Substitutions in a Minibinder Against a Class I SAM-Dependent Methyltransferase

A tyrosine on a helix near the amino terminus marked the binding site of the target, a class I SAM-dependent methyltransferase. The starting design, a minibinder of 64 residues, placed two of its three helices against that ring. All structures and binding outcomes described here were computed, not measured.

Target sequence: MDKYEETFETWNKVAHLYQEKFMDLDLYNETYDFICDSILKDNAKILDVGCGPGNITKYLLSKRPDFDILGIDISPNMIKLAKKNNPSARFNVLDIRNSNQIKSSFDGIICGFCLPYLSQNDCQNLIISCSNLLTENGLLYISFIEGNPEKSDFQTSSIGNRTYFYFHDLIELKNQLSKSGFTEQFILKTEYKRSENEKELHTILIVKKQSSL

Starting design: MAERELTPQDEATLAELRAEEAEMLAETDDPEERAIIRLAPEAFEFGKRRGLSPHIVMRMFFGS

Backbone model:
Amino acid sequence: MDKYEETFETWNKVAHLYQEKFMDLDLYNETYDFICDSILKDNAKILDVGCGPGNITKYLLSKRPDFDILGIDISPNMIKLAKKNNPSARFNVLDIRNSNQIKSSFDGIICGFCLPYLSQNDCQNLIISCSNLLTENGLLYISFIEGNPEKSDFQTSSIGNRTYFYFHDLIELKNQLSKSGFTEQFILKTEYKRSENEKELHTILIVKKQSSL
Amino acid sequence: MAERELTPQDEATLAELRAEEAEMLAETDDPEERAIIRLAPEAFEFGKRRGLSPHIVMRMFFGS
């Protein structure tokens, strides 16, 4: 095993331990089940945006092995892990803000946990892009940290990681979705409790692209 | 986003992660592998102190 493979296997081991220990995989299964039950088309095409390690793709395929899933993420390490976890699905390194490079139409698009890294303008552009990529009556799944966008700020770790986290306003997002021809099908609000008196509201919306008459 | 104190349960979990970290560090002198091994306890503490779910934090620490 060469050095790059050994380094990735160490990364994969540590990432997997973190995921198993701290990510409640059952917390969102109800939302994935809704996707699986609502898309009746055999061999439906699914886009997993910001797919990370491929955990959503893995769950979807466990219920609907017929789904034709393409996962995209900006992180090459995440894509390598996702391919390893889901050998029957396809994965590409791609920034969703460059979605014009995607030539296919999809019956479902999953934007799981990418919106906390997207500005309001980039999120608006994402919604428009998803509307263009979806077939008639296709489903869009989005998840985000619900809150006052003015509380968005840089976060810096003790070891120097620095990123900007965005809160999104639910009413504004619903307005953007409605303007792009989407209607709400399902909403789940999950309280992620950090301590007895403190929580964050992690919100999932599933919306349907309505056909125009 | 204000930092929060860790609960006693979170402190115990972090101590468990640090023990696992120490075991893995004992198996390699490679600086790149050692930096990777440190990511899980750092991501856990970062997320807990800021009220971010581990699903969100994972990209910041493991996605670069």
């Amino acid at each position: 095993m060469d050095k790059y493979e050994e380094t990735f296997e160490t990364w994969n081991k540590v990432a997997h331990l973190y995921q198993e220990k701290f990510m409640d995989l059952d917390l969102y299964n109800e939302t994935y089940d809704f996707i699986c039950d609502s898309i009746l088309k055999d061999n439906a095409k699914i886009l997993d945006v910001g797919c990370g390690p491929g955990n959503i793709t893995k769950y979807l395929l466990s219920k609907r092995p017929d789904f034709d899933i393409l996962g995209i993420d900006i992180s090459p390490n995440m894509i390598k892990l996702a391919k390893k976890n889901n050998p029957s699905a396809r994965f590409n390194v791609l920034d969703i803000r460059n979605s014009n490079q995607i030539k296919s139409s999809f019956d479902g698009i999953i934007c799981g946990f990418c919106l906390p890294y997207l500005s309001q303008n980039d999120c608006q552009n994402l919604i428009i892009s998803c509307s263009n990529l979806l077939t008639e009556n296709g489903l869009l799944y989005i998840s985000f940290i619900e809150g006052n966008p003015e509380k968005s700020d840089f976060q810096t770790s003790s070891i120097g990681n620095r990123t900007y986290f965005y809160f999104h306003d639910l009413i504004e997002l619903k307005n953007q979705l409605s303007k792009s021809g989407f209607t709400e099908q399902f909403i789940l609000k999950t309280e992620y409790k950090r301590s007895e008196n403190e929580k964050e509201l992690h919100t999932i919306l599933i919306v349907k692209k309505q056909s125009s008459l | 986003m204000a930092e929060r104190e860790l609960t006693p349960q979170d402190e115990a979990t972090l101590a468990e992660l640090r023990a696992e970290e120490a075991e893995m560090l004992a198996e390699t002198d490679d600086p790149e592998e050692r930096a990777i091994i440190r990511l899980a306890p750092e991501a856990f503490e970062f997320g807990k102190r800021r009220g971010l779910s581990p699903h969100i934090v994972m990209r910041m620490f493991f996605g670069s």

The tyrosine was the target's Tyr18. Binder helix 1 lay along target Lys21 and Phe22, helix 2 reached from Glu6 to the segment around Ser158, and helix 3 ran between Tyr18 and Tyr117. Each variant was compared with the template, the best design up to that point. Substitutions always refer to the binder, and since they came in groups, their individual effects could only be inferred.

Judged against the starting template, L17R with E33Q conferred greatly diminished predicted binding. Binder Leu17, in helix 1, had rested on target Lys21 and Phe22, while Glu33, in helix 2, sat near the like charge of target Glu6. The variant had no reliable pose. Glutamine should have eased that repulsion, so arginine beside a lysine was the likelier problem.

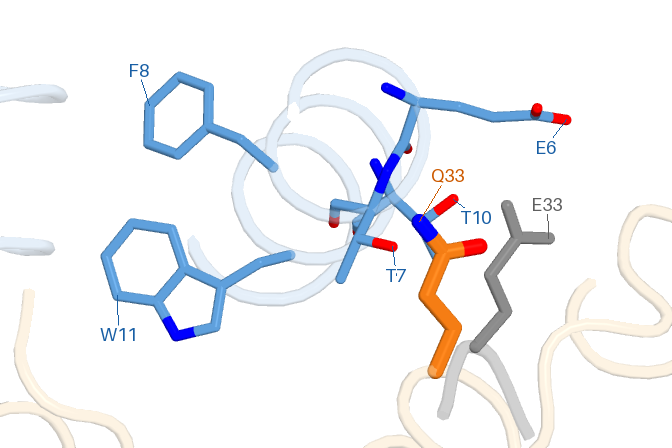
E33Q overlaid on the template pose near target Glu6 and Thr10, with the old side chain gray, the new one orange and target residues blue. Here and below, any dashes link polar atoms that lie close in one sampled model; the description keeps to bonds found in a majority of the models.

Given E33K, M58G and S64Q, the binder was expected to bind better. Its new Lys33 formed a salt bridge with target Glu6, turning repulsion into attraction. In helix 3, Met58 had packed against target Tyr18, Met23, Pro53 and Met78; glycine gave up that packing but made a backbone hydrogen bond to Tyr18. The terminal Gln64, like serine, only grazed target Ser75. This variant became the template.

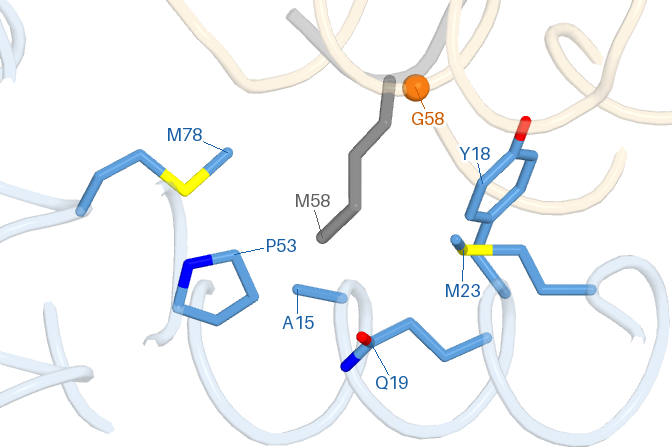
M58G beside target Tyr18, Met23, Pro53 and Met78.

With K48A and R59I, predicted affinity was raised. Binder Lys48, in helix 2, had leaned on target Phe22, whereas alanine merely brushed Arg194. Arg59, in helix 3, had paired with target Asp73 and packed on Tyr117; isoleucine instead met Tyr28 and Phe113, rings well suited to a nonpolar branch. The pose shifted, and helix 1 regained contact with target Phe22. Both substitutions were carried forward.

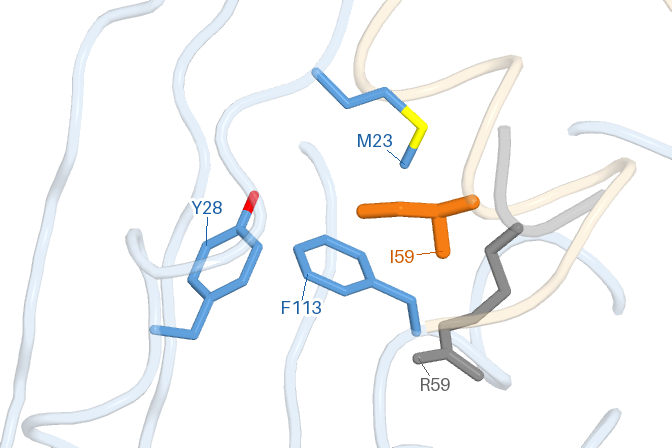
R59I near target Met23, Tyr28 and Phe113, with the old binder overlaid on the new pose.

The variant carrying M1F, E20R and A43E was probably a far worse binder. Its amino-terminal methionine had scarcely reached target Lys151, but Glu20 in helix 1 had paired with Lys21, and Ala43 in helix 2 had packed on Tyr18. No dependable pose emerged. Reversing a paired charge and pressing a carboxylate against a ring were both plausible causes.

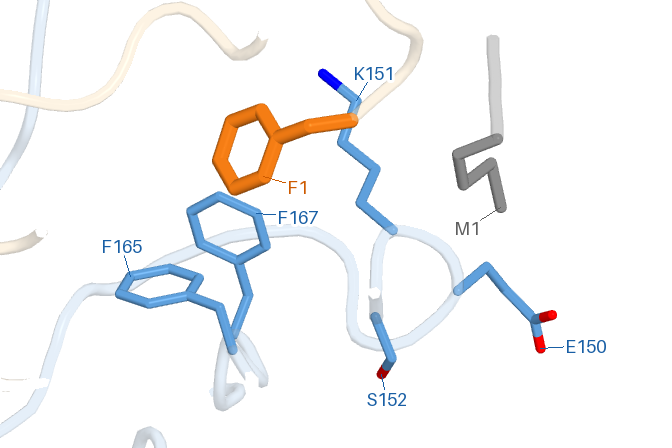
M1F overlaid on the template pose near target Lys151 and Phe167.

For the I37T, A48S and G58Q variant, predicted binding deteriorated sharply. In the template, Ile37 of helix 2 lay on target Thr10, Ala48 skimmed Arg194, and Gly58 sat by Tyr18 and Met23. The variant could not be placed with confidence. Although methionine had once occupied position 58, the shifted pose may have left little room there.

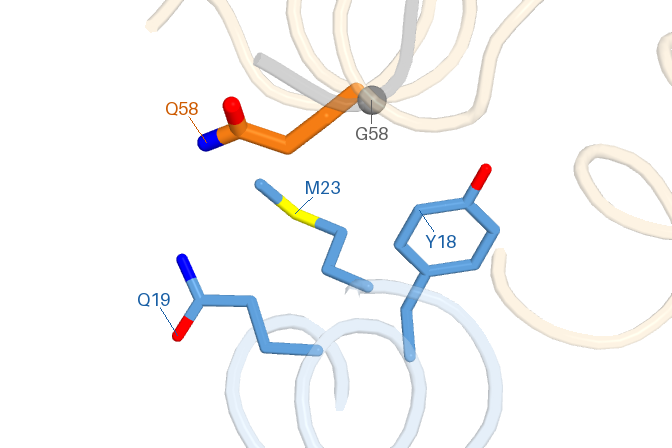
G58Q beside target Tyr18, Gln19 and Met23.

Combining I36M, P54K and M60F brought a large predicted loss. Ile36, in helix 2, had nestled among target Thr7, Thr10, Trp11 and Val14, and methionine missed Val14. In helix 3, Lys54 kept proline's contacts with target Tyr18 and Phe22, while Phe60 still packed on Tyr117 and Phe165 but lacked the backbone hydrogen bond to Tyr117. These modest changes, with new contacts elsewhere, did not fully explain the loss.

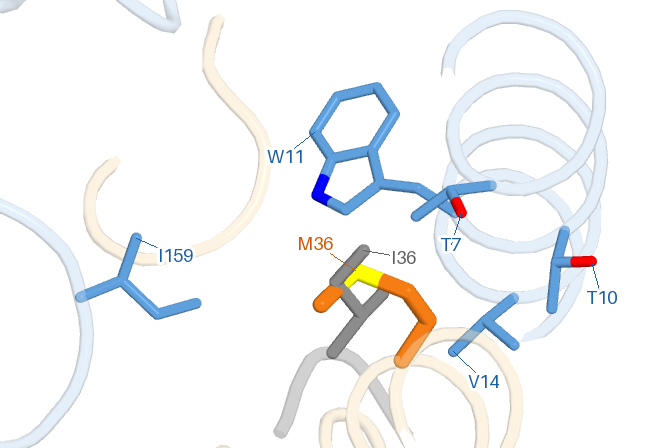
I36M among target Thr7, Thr10, Trp11 and Val14.

Against the template, R4W, I36V and G58E conferred much weaker predicted binding. Arg4, in the binder's amino-terminal loop, had paired with target Glu198 despite lying near Arg194. Tryptophan could not form that pair, valine offered less bulk to target Trp11 and Val14, and glutamate put a charge beside Tyr18. Without a credible pose, these remained conjectures.

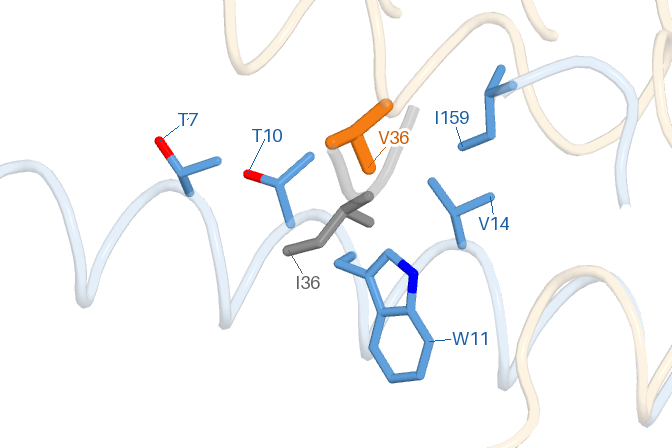
I36V near target Thr10, Trp11 and Val14.

A binder given F46W, H55R and I59Y was expected to bind far worse. Trp46, in helix 2, packed on target Gln155 as phenylalanine had. His55, in helix 3, had hydrogen-bonded to target Tyr28 and the Asp24 backbone and touched Met23, Leu27 and Tyr192; arginine kept only Met23 and bonded to Thr190. Tyr59 added target Met23 and His202 to isoleucine's partners, but binder Ala43 left Tyr18. Losing the compact histidine's network may have outweighed the extra packing.

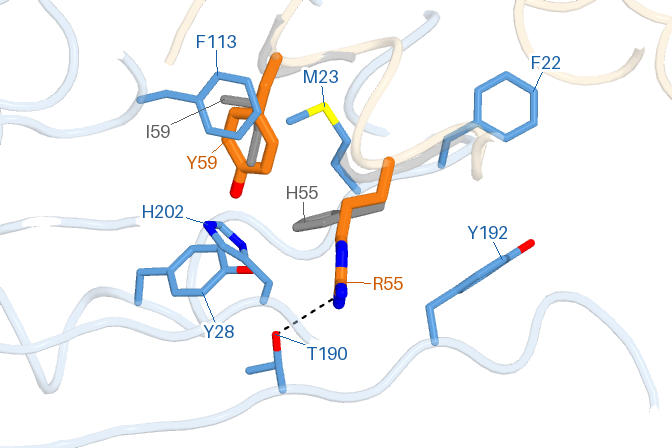
H55R and I59Y among target Met23, Tyr28, Phe113 and Thr190.

With D10I, M24R and F46D, predicted affinity was greatly lowered. In helix 1, Asp10 had been at the edge of target Arg194 and Met24 had rested on target Leu17; Phe46 had covered Gln155. The modelling found no convincing pose. Charged groups at the two packing positions may have been costly to shield from water.

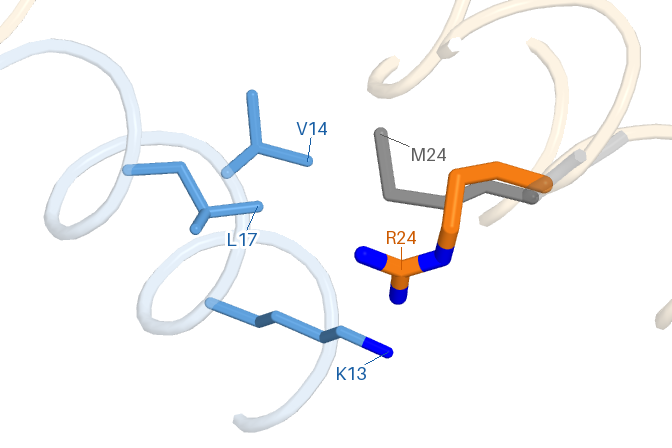
M24R overlaid on the template pose near target Lys13, Val14 and Leu17.

The variant carrying D30H, I37V and E45L was probably a better binder. Asp30, in the loop before helix 2, had hardly met target Lys3, whereas histidine hydrogen-bonded to Glu6, although binder Lys33 lost its salt bridge there. Val37 touched target Thr10 more lightly than isoleucine, and position 45, in helix 2, made no lasting contact either way. Binder Glu16 regained its pairing with target Lys21, and Met24 its packing on Val14. Replacing an acid near Glu6 may have helped. This became the template.

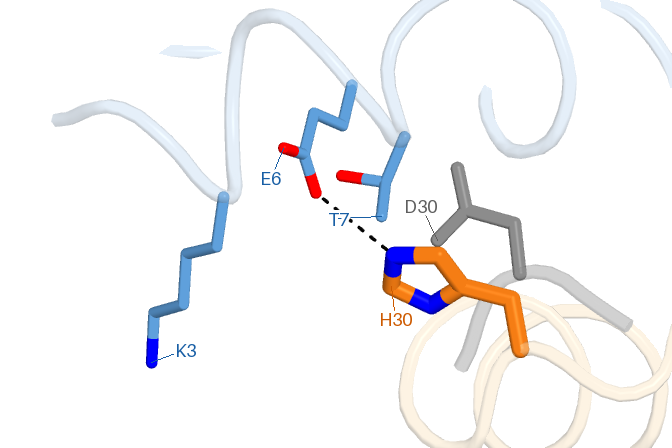
D30H beside target Lys3, Glu6 and Thr7.

For the V37I, L45E and R50H variant, predicted binding deteriorated. The two reversions changed little locally. Arg50, in helix 2, had formed a salt bridge with target Asp153 and a hydrogen bond to Gln155, while histidine only packed on Phe154. The shorter, largely uncharged side chain probably could not replace arginine, though the reversions may also have mattered.

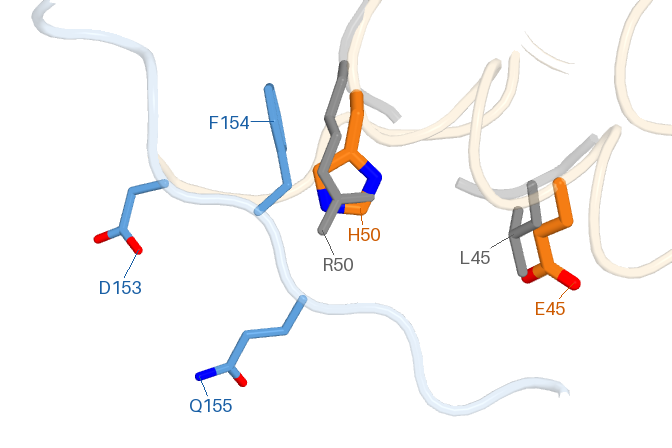
R50H and L45E, with target Asp153, Phe154 and Gln155.

Together, E16T, L39R and F61Y produced a large predicted loss. Thr16, in helix 1, gave up glutamate's salt bridge with target Lys21. Arg39, in helix 2, stayed on target Ile159 as leucine had, but brought a charge to a nonpolar surface. In helix 3, Phe61 had packed on target Thr163; tyrosine moved to Ser157 and Ile159 and hydrogen-bonded to Ser158, while binder Ala35 lost its backbone bond to that serine. The new bonds apparently did not compensate.

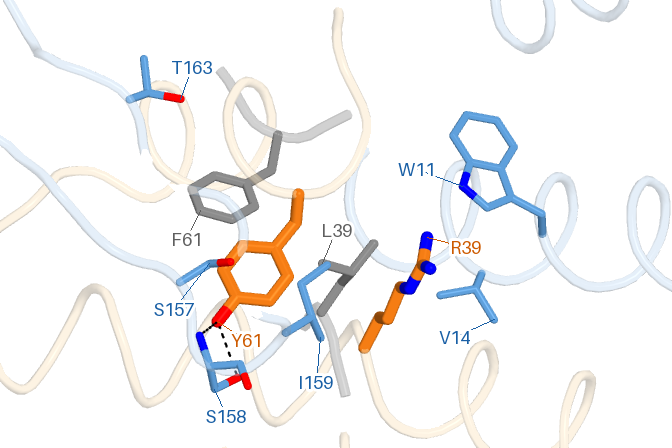
F61Y and L39R near target Ser157, Ser158, Ile159 and Thr163.

Relative to the template, A43I with F61Y conferred diminished predicted binding. Ile43 remained on target Tyr18, and Tyr61 again left Thr163, this time for Gln155 and Ser157. Binder Arg50 lost its hydrogen bond to target Gln155, and binder Ile56 its packing on Phe165. Either larger side chain might have disturbed the fit.

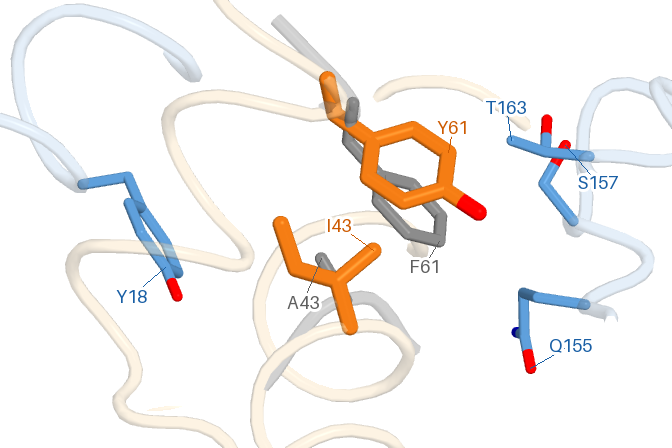
F61Y and A43I with target Tyr18, Gln155, Ser157 and Thr163.

Given R4M, F44I and F61Y, the binder was expected to bind much worse, and no trustworthy pose was obtained. Methionine, like tryptophan earlier, could not reproduce Arg4's salt bridge with target Glu198. Isoleucine removed the ring that Phe44, in helix 2, had set against target Phe22, and tyrosine again altered the partner of Thr163. Any of these could have contributed.

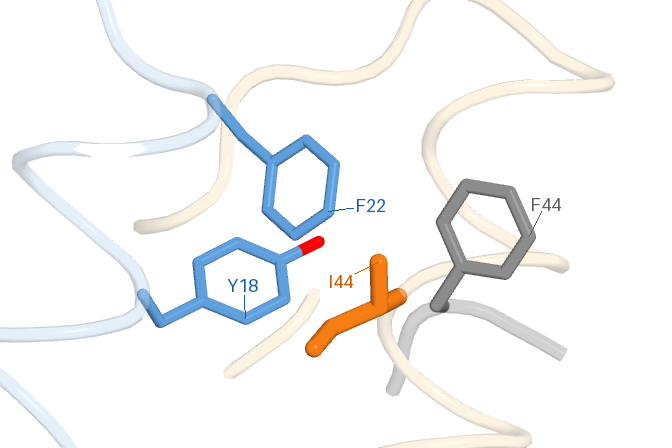
F44I overlaid on the template pose near target Tyr18 and Phe22.

With E32Q and A40G, predicted affinity fell steeply. Both positions lay in helix 2 with only faint contacts, Glu32 to target Lys3 and Thr7, and Ala40 to Val14 and Tyr18. Those contacts hardly explained why the variant lacked a reliable pose, although glycine may have loosened the helix.

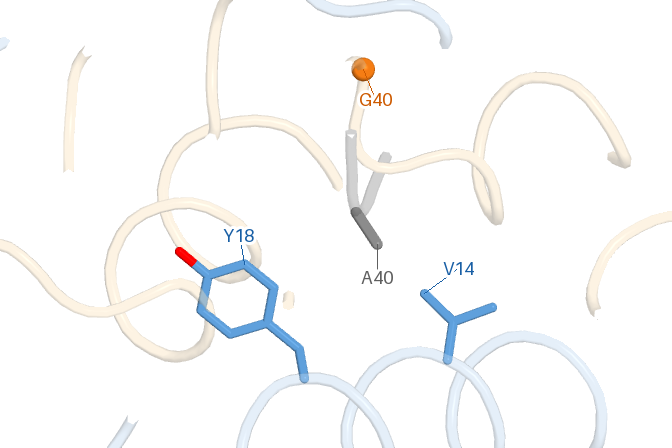
A40G overlaid on the template pose near target Val14 and Tyr18.

The A48D and I56L variant was probably a far worse binder. Ala48 had barely reached target Arg194, but binder Ile56, in helix 3, had been enclosed by target Phe113, Ile145, Phe165, Glu200 and His202. No pose was well supported. Leucine branches farther from the backbone and may have fitted that pocket poorly, though the aspartate could not be excluded.

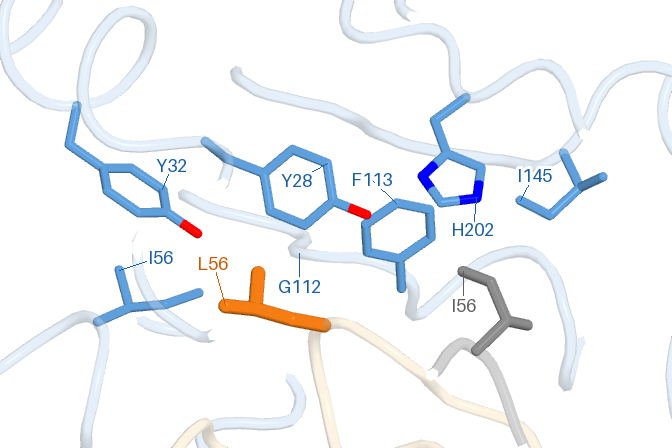
I56L overlaid on the template pose near target Phe113, Ile145 and His202.

For the L52M, S53Q and F62P variant, predicted binding deteriorated greatly, leaving no credible pose. In the loop before helix 3, Leu52 had packed on target Phe165 and Phe167, and Ser53 had touched Tyr192 and hydrogen-bonded to Glu200. Phe62, in helix 3, had lain against target Trp11, Val14, Ala15 and Tyr18. Proline removed that ring and may have distorted the helix, while the longer loop residues may have fitted badly.

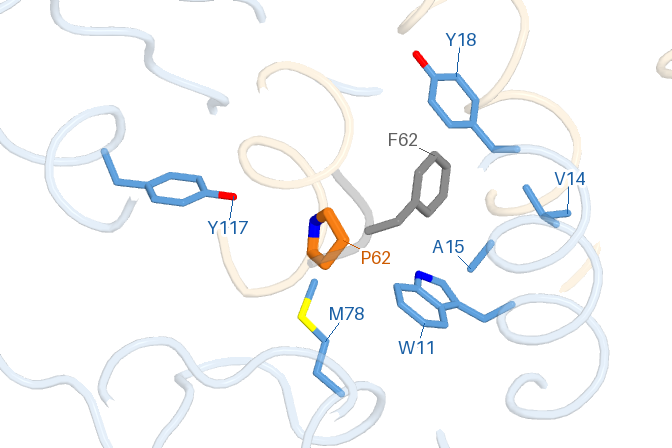
F62P overlaid on the template pose near target Trp11, Val14, Ala15 and Tyr18.

Combining R4K, E42V and A43G brought a large predicted loss, again without a dependable pose. Lysine preserved the charge facing target Glu198, though with less reach. Glu42, in helix 2, had packed on target Ser157 and hydrogen-bonded to the side chain and backbone of Ser158, bonds that valine's side chain could not make. Glycine removed the methyl group resting on target Tyr18, and both of these substitutions may have weakened the helix.

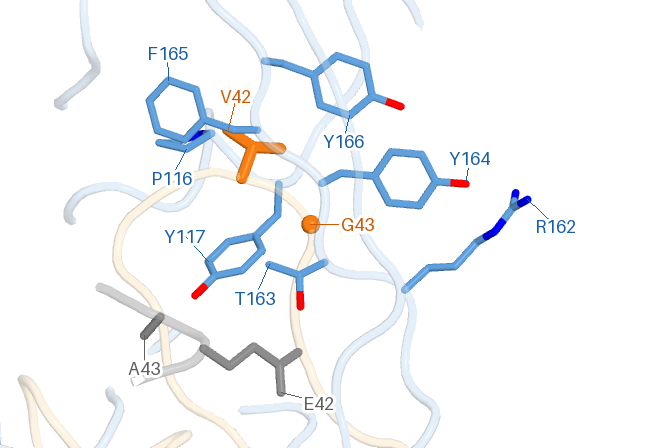
E42V and A43G overlaid on the template pose, with target Tyr117, Thr163 and Phe165.

The best design overall was therefore the template that acquired D30H, I37V and E45L, on top of E33K, M58G, S64Q, K48A and R59I. It was predicted to bind far better than the starting design, with a confidently modelled interface.

Final design: MAERELTPQDEATLAELRAEEAEMLAETDHPEKRAIVRLAPEAFLFGARRGLSPHIVGIMFFGQ

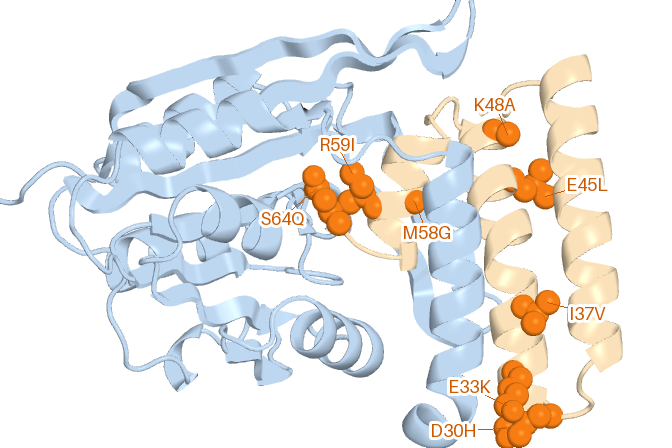
The whole final complex, with the target pale blue, the binder pale orange and side chains that differ from the start as orange spheres.

The predictions favored a closely fitted nonpolar core, though no position was tested alone. Binder Ile36 and Phe62 covered target Trp11 and Val14, Phe44 met Phe22, and the small Ala43 and Gly58 lay beside Tyr18. Binder Leu52, Ile56, Ile59 and Met60 occupied the surface formed by target Phe113, Tyr117, Ile145 and Phe165, with Phe61 on Thr163.

Around that core they favored matched polar partners: histidine at binder position 55 for target Asp24 and Tyr28, serine at 53 for Glu200, arginines at 4 and 50 for Glu198 and Asp153, glutamates at 16 and 42 for Lys21 and Ser158, and histidine and lysine in place of the acids near Glu6. They disfavored variants that put positive charge beside target Lys21, bulk or charge beside Tyr18, charges at nonpolar contacts, tyrosine at binder position 61, or glycine within helix 2.